# Side-chain substitutions in a minibinder against FlgD

The target is a Bacteroidota protein annotated as flagellin biosynthesis protein FlgD, possibly a single domain of it. The site is formed mostly by β-strands that present both nonpolar and basic side chains, and the binder is a 64-residue miniprotein with three helices.

Target sequence: MKVLKSILVLGILMAGSFDYAQTSTYKCMLQLKNYNSEDGAYIIASLVDAQGKYVKTLSVMGDERRWYHNLKEWYKFKKASKENVDAITGASVAAGNRAVKVFKIDDQYLNNGYKIKFESAVEENPYYSEDVSVPLSDEGLTQKYDGKGYIRFVKIVKN

Starting binder: MRFKSEEERDQYLYQYIKRVMNKQGQDDDAAWDAFIAFVESVSRLDRAERQRVFAEYVEQVRRQ

Predicted complex (target, then binder):
Amino acid sequence: MKVLKSILVLGILMAGSFDYAQTSTYKCMLQLKNYNSEDGAYIIASLVDAQGKYVKTLSVMGDERRWYHNLKEWYKFKKASKENVDAITGASVAAGNRAVKVFKIDDQYLNNGYKIKFESAVEENPYYSEDVSVPLSDEGLTQKYDGKGYIRFVKIVKN
Amino acid sequence: MRFKSEEERDQYLYQYIKRVMNKQGQDDDAAWDAFIAFVESVSRLDRAERQRVFAEYVEQVRRQ
Repeated sequence: MKVLKSILVLGILMAGSFDYAQTSTYKCMLQLKNYNSEDGAYIIASLVDAQGKYVKTLSVMGDERRWYHNLKEWYKFKKASKENVDAITGASVAAGNRAVKVFKIDDQYLNNGYKIKFESAVEENPYYSEDVSVPLSDEGLTQKYDGKGYIRFVKIVKN
Repeated sequence: MRFKSEEERDQYLYQYIKRVMNKQGQDDDAAWDAFIAFVESVSRLDRAERQRVFAEYVEQVRRQ
């Protein structure tokens, strides 16, 4: 092997590439059911550990903060962690519509028992604290997951 | 055309696929399935090749 890395770094170390090596992007393709409401669904995608404990928020699909308290389990975490979600917040998703989101997840979480949990709420309708749960693993990412609430299905692909 | 984010680019590509397939008489569910299959197919390419394939697709749309 040409020891390019040894030579280039010599000093070195791989410092210049650590962001590239530490985080991967995932595409989330989700579709909502045709539930009977004109109100959009607020959907939160979160990274959770094997016991369901929140690690961090991956995407907030809904930009009116006055409704966040309806996403009860996530809202407890957001308040306690003081997490700033501005950079990962976008519009709510209307019934029957489709959304494409990009999650950034540290490589350490893949194949290590973590899950991506989707929770959803529609104004004046029930809250689903676990609409979809997707194992964050090579095998778990091979399939579509049907939702138990407002989500019809989710498909997540690692890039 | 330059996109502000990967999400914006991906949404644009889905809308393009939908427009083309709707003109061919196929519904939005078929277009969504096609988009998902496209994303799956390019995910197996390395990052540089994946970006090249996406850029070619965007350019084809712009020429129409």

On the target, the site includes nonpolar M29, V100, V102, F153 and V157, along with basic K27, R98, K101, R152 and K155. All structures and outcomes here are computed predictions, and binding was never measured. Each step makes substitutions in the reference, the best design so far, and is compared with it.

## Step 1: W32F

W32F outperforms the starting design in silico and becomes the reference. In helix 2, the tryptophan lies against target M29, L30, Q31, R98, V100 and F153, and phenylalanine keeps all but V100. Helix 1 now engages that valine through Y14 and a backbone hydrogen bond from Q11, although D10 leaves it, and binder E7 gains a salt bridge to target K101. The smaller ring may let both helices settle more comfortably.

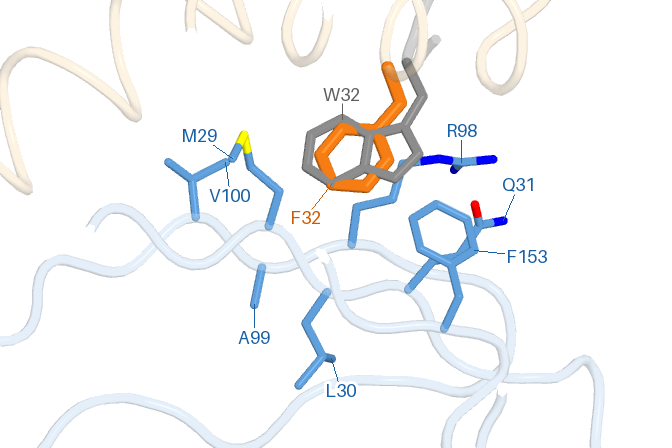
W32F beside target M29, R98, V100 and F153, with the old side chain gray, the new one orange and target residues blue. Only one of the repeated predictions is pictured each time, with dashes for its possible hydrogen bonds; the text follows the consensus of the predictions, so the two can differ.

## Step 2: K18R

K18R performs about as well as the reference in silico and is not retained. Neither side chain at this helix 1 position makes a lasting target contact, and the charge is conserved. Binder F32 loses touch with target Q31 at no evident cost.

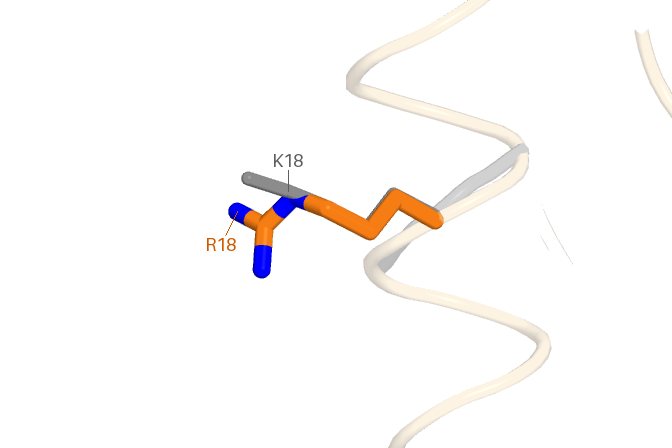
K18R, with no target residue near enough to be drawn.

## Step 3: Y14E

Y14E underperforms severely in silico. The tyrosine in helix 1 rests on target R98 and V100, whereas the glutamate variant cannot be placed reliably. Although glutamate could in principle pair with arginine, the result suggests that a broad ring is more useful here than a negative charge.

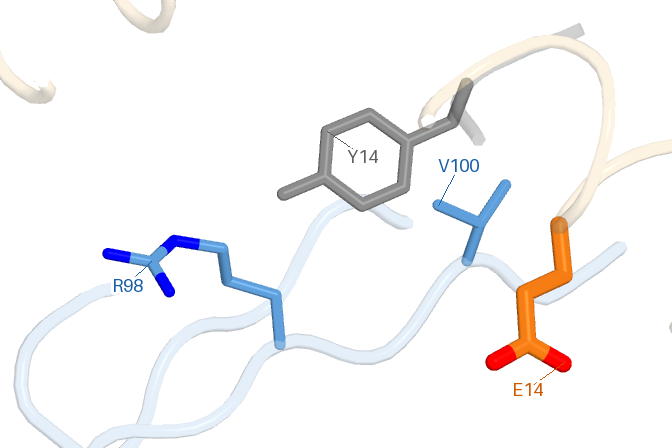
Y14E laid onto the reference pose, beside target R98 and V100.

## Step 4: E7S/F32Y

Together, E7S and F32Y underperform in silico. Serine in helix 1 keeps the hydrogen bond to the backbone of target V102 but loses the salt bridge to target K101. Tyrosine gives up target Q31 and hydrogen-bonds to the backbone of target L30 and A99, and the binder shifts. The new polar contacts evidently do not compensate, though this step alone cannot apportion the loss.

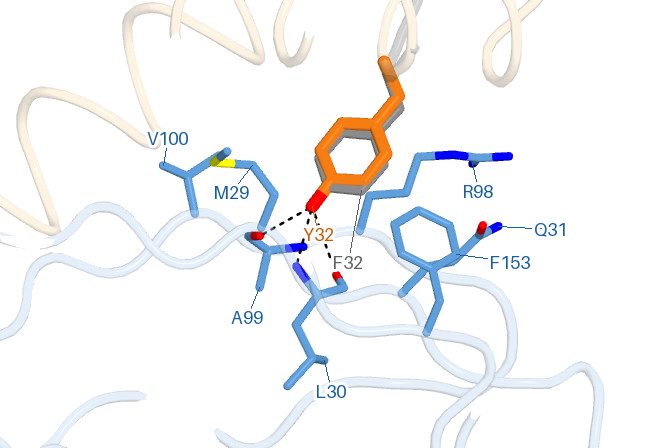
F32Y among target M29, L30, R98, A99 and F153.

## Step 5: D28S/I36F

The D28S/I36F variant underperforms by a wide margin in silico, leaving its binding mode uncertain. In helix 2 of the reference, D28 only grazes target R98, while I36 sits on target M29 and F153. A bulkier ring could crowd that nonpolar patch, but the removal of the aspartate may also matter.

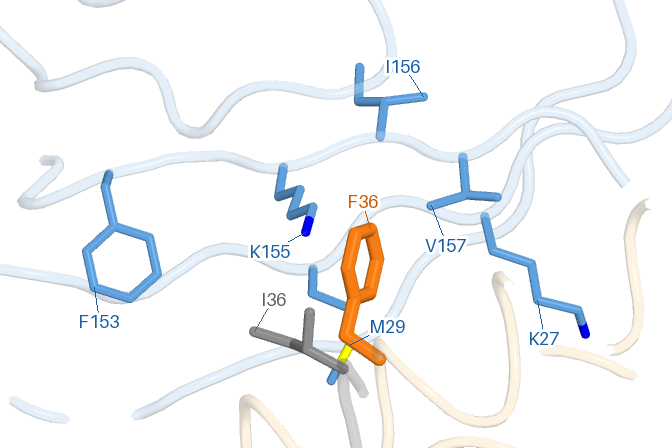
I36F near target M29, F153 and K155.

## Step 6: F32V/R50G

With F32V/R50G, the design greatly underperforms in silico and has no dependable placement. Valine is probably too short to cover the surface from target M29 to F153 as the ring does. Glycine removes the helix 3 side chain that touches target N159 and may also loosen the helix, so either substitution could contribute.

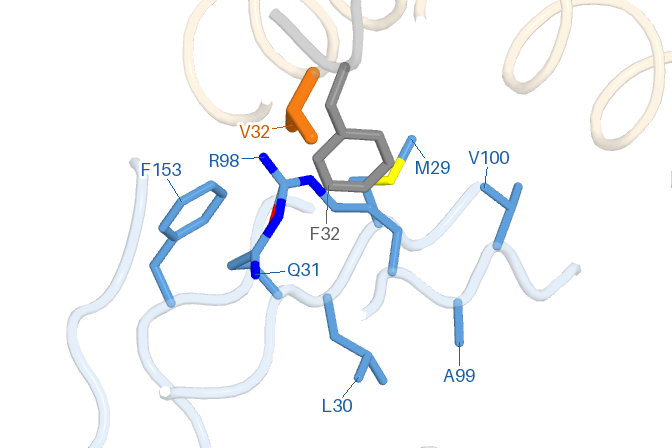
F32V near target M29, R98 and F153.

## Step 7: E6P/D28P

E6P/D28P also underperforms heavily in silico, with no trustworthy pose. The binder gives up the E6 salt bridge to target K27 and the marginal contact of D28 with target R98. Because proline lacks a backbone amide hydrogen, it may also disturb helices 1 and 2.

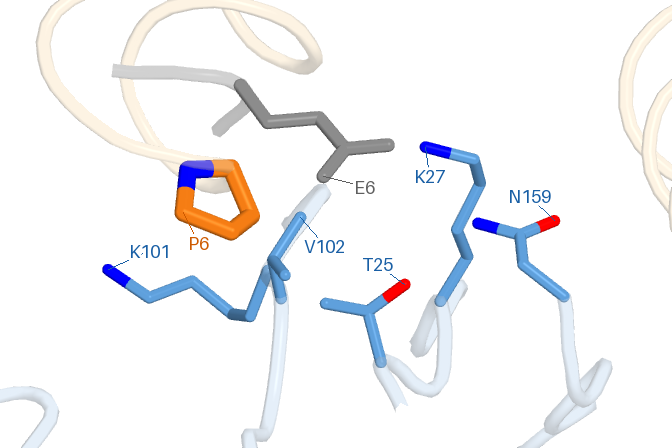
E6P laid onto the reference pose, near target K27 and V102.

## Step 8: D10N

Despite its similar shape, D10N strongly underperforms in silico. The aspartate in helix 1 forms a salt bridge with target K27; asparagine touches K27 and V100 but cannot form that bridge. The binder moves, losing Y14's contact with target V100 and Q11's hydrogen bond to it. Plausibly, the amide surrenders the charge while offering little nonpolar surface in return.

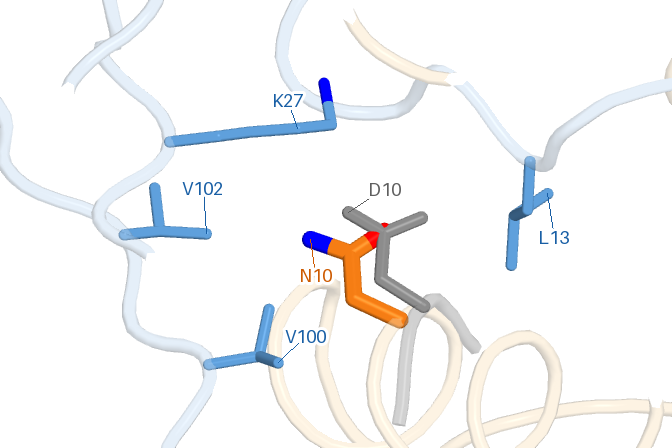
D10N near target K27, V100 and V102, with the old binder laid onto the new pose.

## Step 9: Y14D/S43Q

Y14D/S43Q underperforms the reference drastically in silico, and its position on the target is unresolved. Removing the ring from target R98 and V100 may be explanation enough, given Y14E. The effect of lengthening S43, which in helix 2 merely brushes target V157, K158 and N159, cannot be separated out.

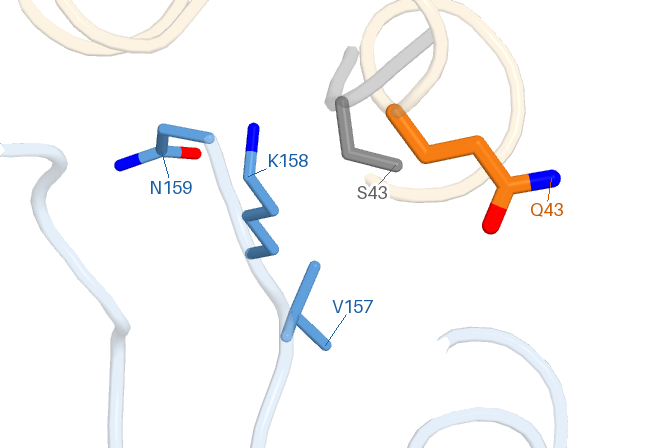
S43Q laid onto the reference pose, beside target V157, K158 and N159.

## Step 10: F35H

In silico, F35H underperforms by a large margin. The phenylalanine in helix 2 spans target M29 and V100, while histidine reaches only M29. The binder shifts, and a new salt bridge from its D33 to target K144 does not rescue it. This patch appears to prefer a fully nonpolar ring to the smaller, more polar imidazole.

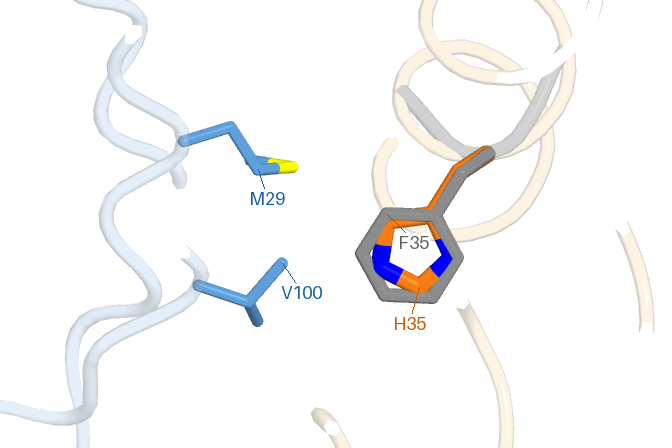
F35H beside target M29 and V100.

## Step 11: F32I

F32I markedly underperforms in silico and yields no reliable complex. Isoleucine is hydrophobic, but its branched shape probably cannot reproduce the ring's flat contact with target M29, L30, R98 and F153. Hydrophobicity alone thus seems insufficient, consistent with the valine variant.

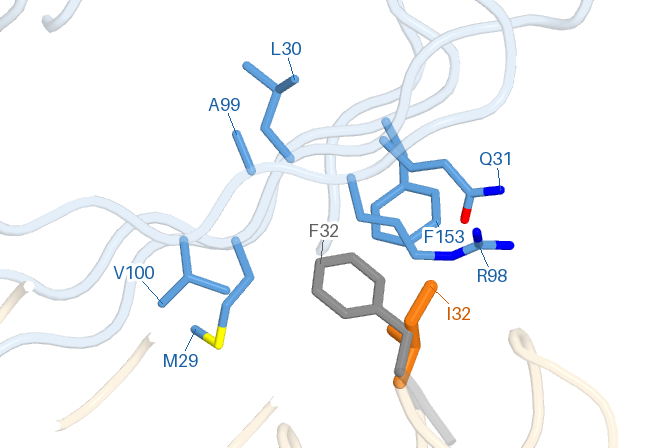
F32I laid onto the reference pose, near target M29, L30, R98 and F153.

## Step 12: Q11T

Q11T roughly matches the reference in silico and is not adopted. The glutamine in helix 1 lies against target V100 and hydrogen-bonds to its backbone, while the shorter threonine scarcely reaches it. The binder shifts, bringing E6 against target V102. That hydrogen bond appears dispensable in this setting.

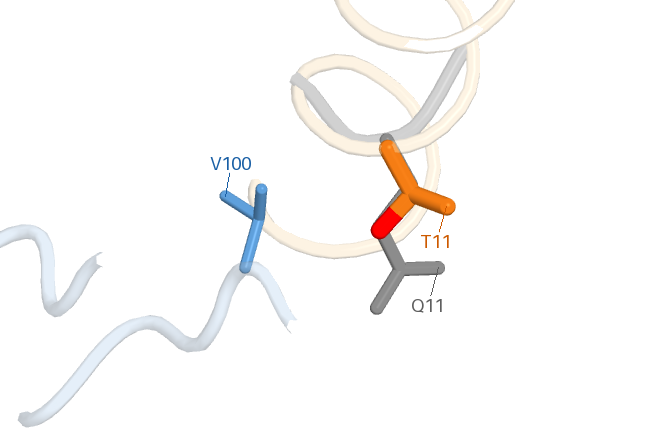
Q11T beside target V100, with the old binder laid onto the new pose.

## Step 13: Y14N/E40K

The pair Y14N/E40K underperforms sharply in silico, with no credible pose. Asparagine removes the ring that covers target R98 and V100. In helix 2, lysine replaces the salt-bridge partner of target K155 with a like charge. Both changes are plausibly harmful, but neither is isolated.

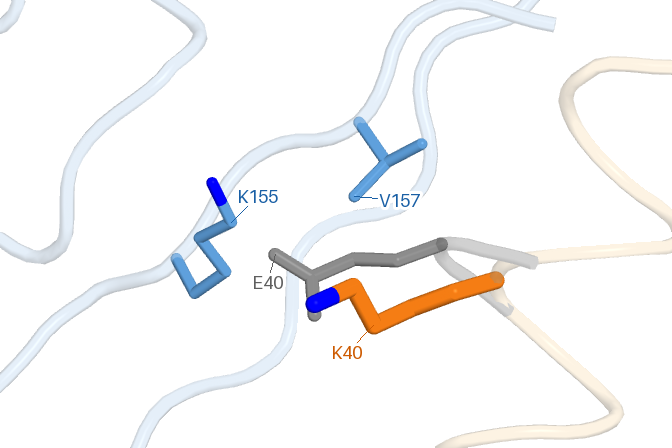
E40K laid onto the reference pose, near target K155 and V157.

## Step 14: E6L/R47Y

E6L/R47Y underperforms in silico. Leucine abandons the salt bridge to target K27 and only skims target T25 and V102. Position 47 in helix 3 has no stable target contact before or after, although binder R50 gains a hydrogen bond to the backbone of target N159. The lost charge pair is the likelier cause.

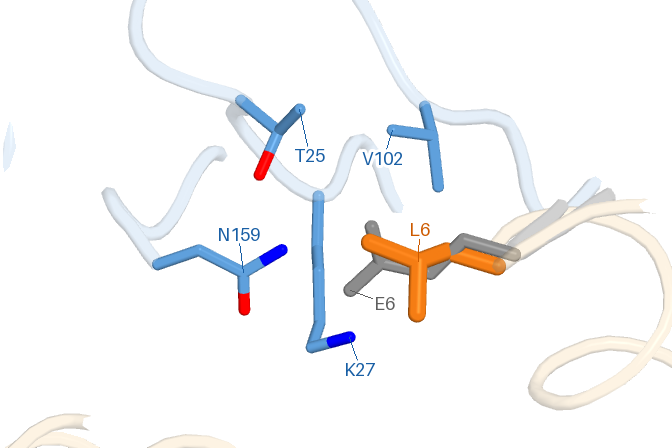
E6L near target T25, K27 and V102.

## Step 15: F32Y

Alone, F32Y underperforms dramatically in silico. Its hydrogen bonds to the backbone of target L30 and A99 reappear, but binder Y14 leaves target V100, and the hydrogen bonds from binder Q11 and D29 to target V100 and Q31, respectively, are lost. Accommodating the hydroxyl may strain the surrounding interface. The milder loss in step 4 suggests that E7S partly offsets this, for reasons the contacts leave unclear.

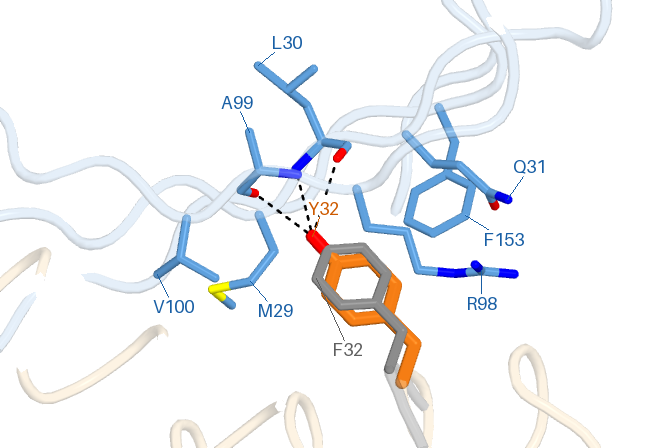
F32Y beside target L30, Q31, A99 and V100.

## Step 16: D10L/Y16L

D10L/Y16L greatly outperforms the reference in silico and replaces it. L10 trades the salt bridge for packing against target K27 and V100, plausibly using the lysine's hydrocarbon stem in a way that polar asparagine cannot. Binder E6 still pairs with target K27 and now touches V102, while binder Y14 leaves V100. Position 16, also in helix 1, makes no persistent target contact but could affect the binder's fold, so the gain belongs to the pair.

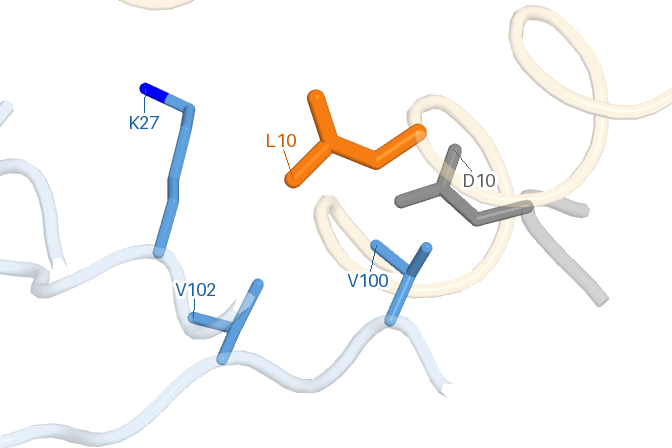
D10L beside target K27, V100 and V102.

## Step 17: L10G/V53M

Against the new reference, L10G/V53M underperforms in silico. Glycine loses target K27 and barely reaches V100, and the salt bridges from binder E6 and E7 to target K27 and K101 disappear. Position 53 in helix 3 has no regular target contact in either form. This supports a packing role for L10, although helix flexibility or the methionine may contribute.

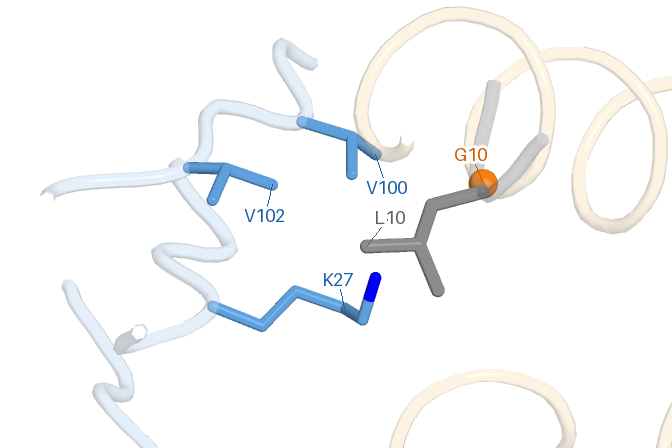
L10G near target K27, V100 and V102.

## Step 18: K18R

On this background, K18R neither outperforms nor underperforms appreciably in silico, and the reference stands. Both basic side chains again lack any sustained target contact.

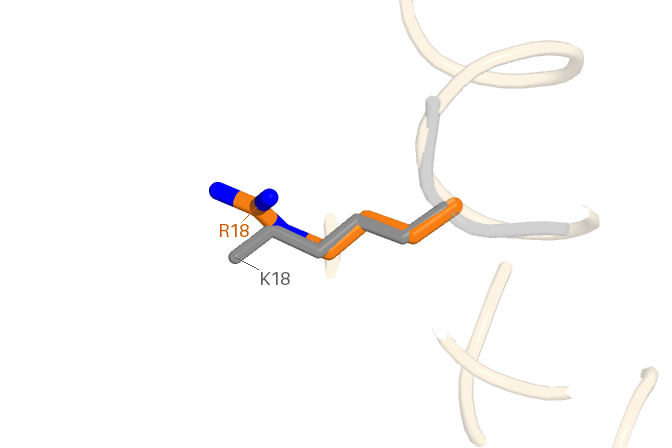
K18R, with no target residue within drawing range.

## The resulting design

The best design carries D10L, Y16L and W32F. It far outperforms the starting design in silico, and its interface is predicted with confidence.

Final binder: MRFKSEEERLQYLYQLIKRVMNKQGQDDDAAFDAFIAFVESVSRLDRAERQRVFAEYVEQVRRQ

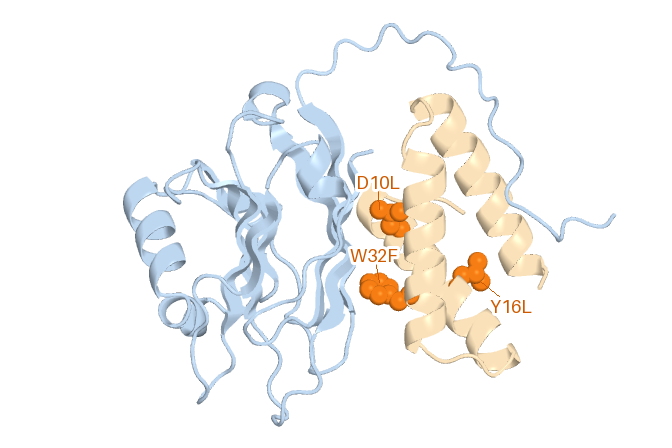
The final complex, with the target pale blue, the binder pale orange and side chains that differ from the start shown as orange spheres.

## What the target asks of a binder

The predictions favor a nonpolar center on binder helices 1 and 2. Phenylalanine is the best residue tried at position 32, over target M29, L30, R98 and F153, and is preferred to histidine at 35, over target M29 and V100. Tyrosine at 14 covers target R98. Leucine at 10, tested together with L16, lies against target K27 and V100. Binder I36 and V39 extend the packing across target M29, F153 and V157, though neither is varied alone.

Around this center, the favored design sets acidic side chains against the target's basic ones: binder E6 with K27, E7 with K101, D29 with R98 and R152, and E40 with K155. Their individual contributions remain uncertain. Binder positions 11 and 18 tolerate the substitutions tried.

The predictions disfavor tyrosine or branched aliphatic residues at binder position 32, acidic or small polar residues at 14, histidine at 35 and asparagine at 10. Paired substitutions also caution against helical prolines or glycines, extra bulk at 36 and a positive charge at 40. Overall, they favor well-fitted nonpolar packing over additional hydrogen bonds at the center of the site.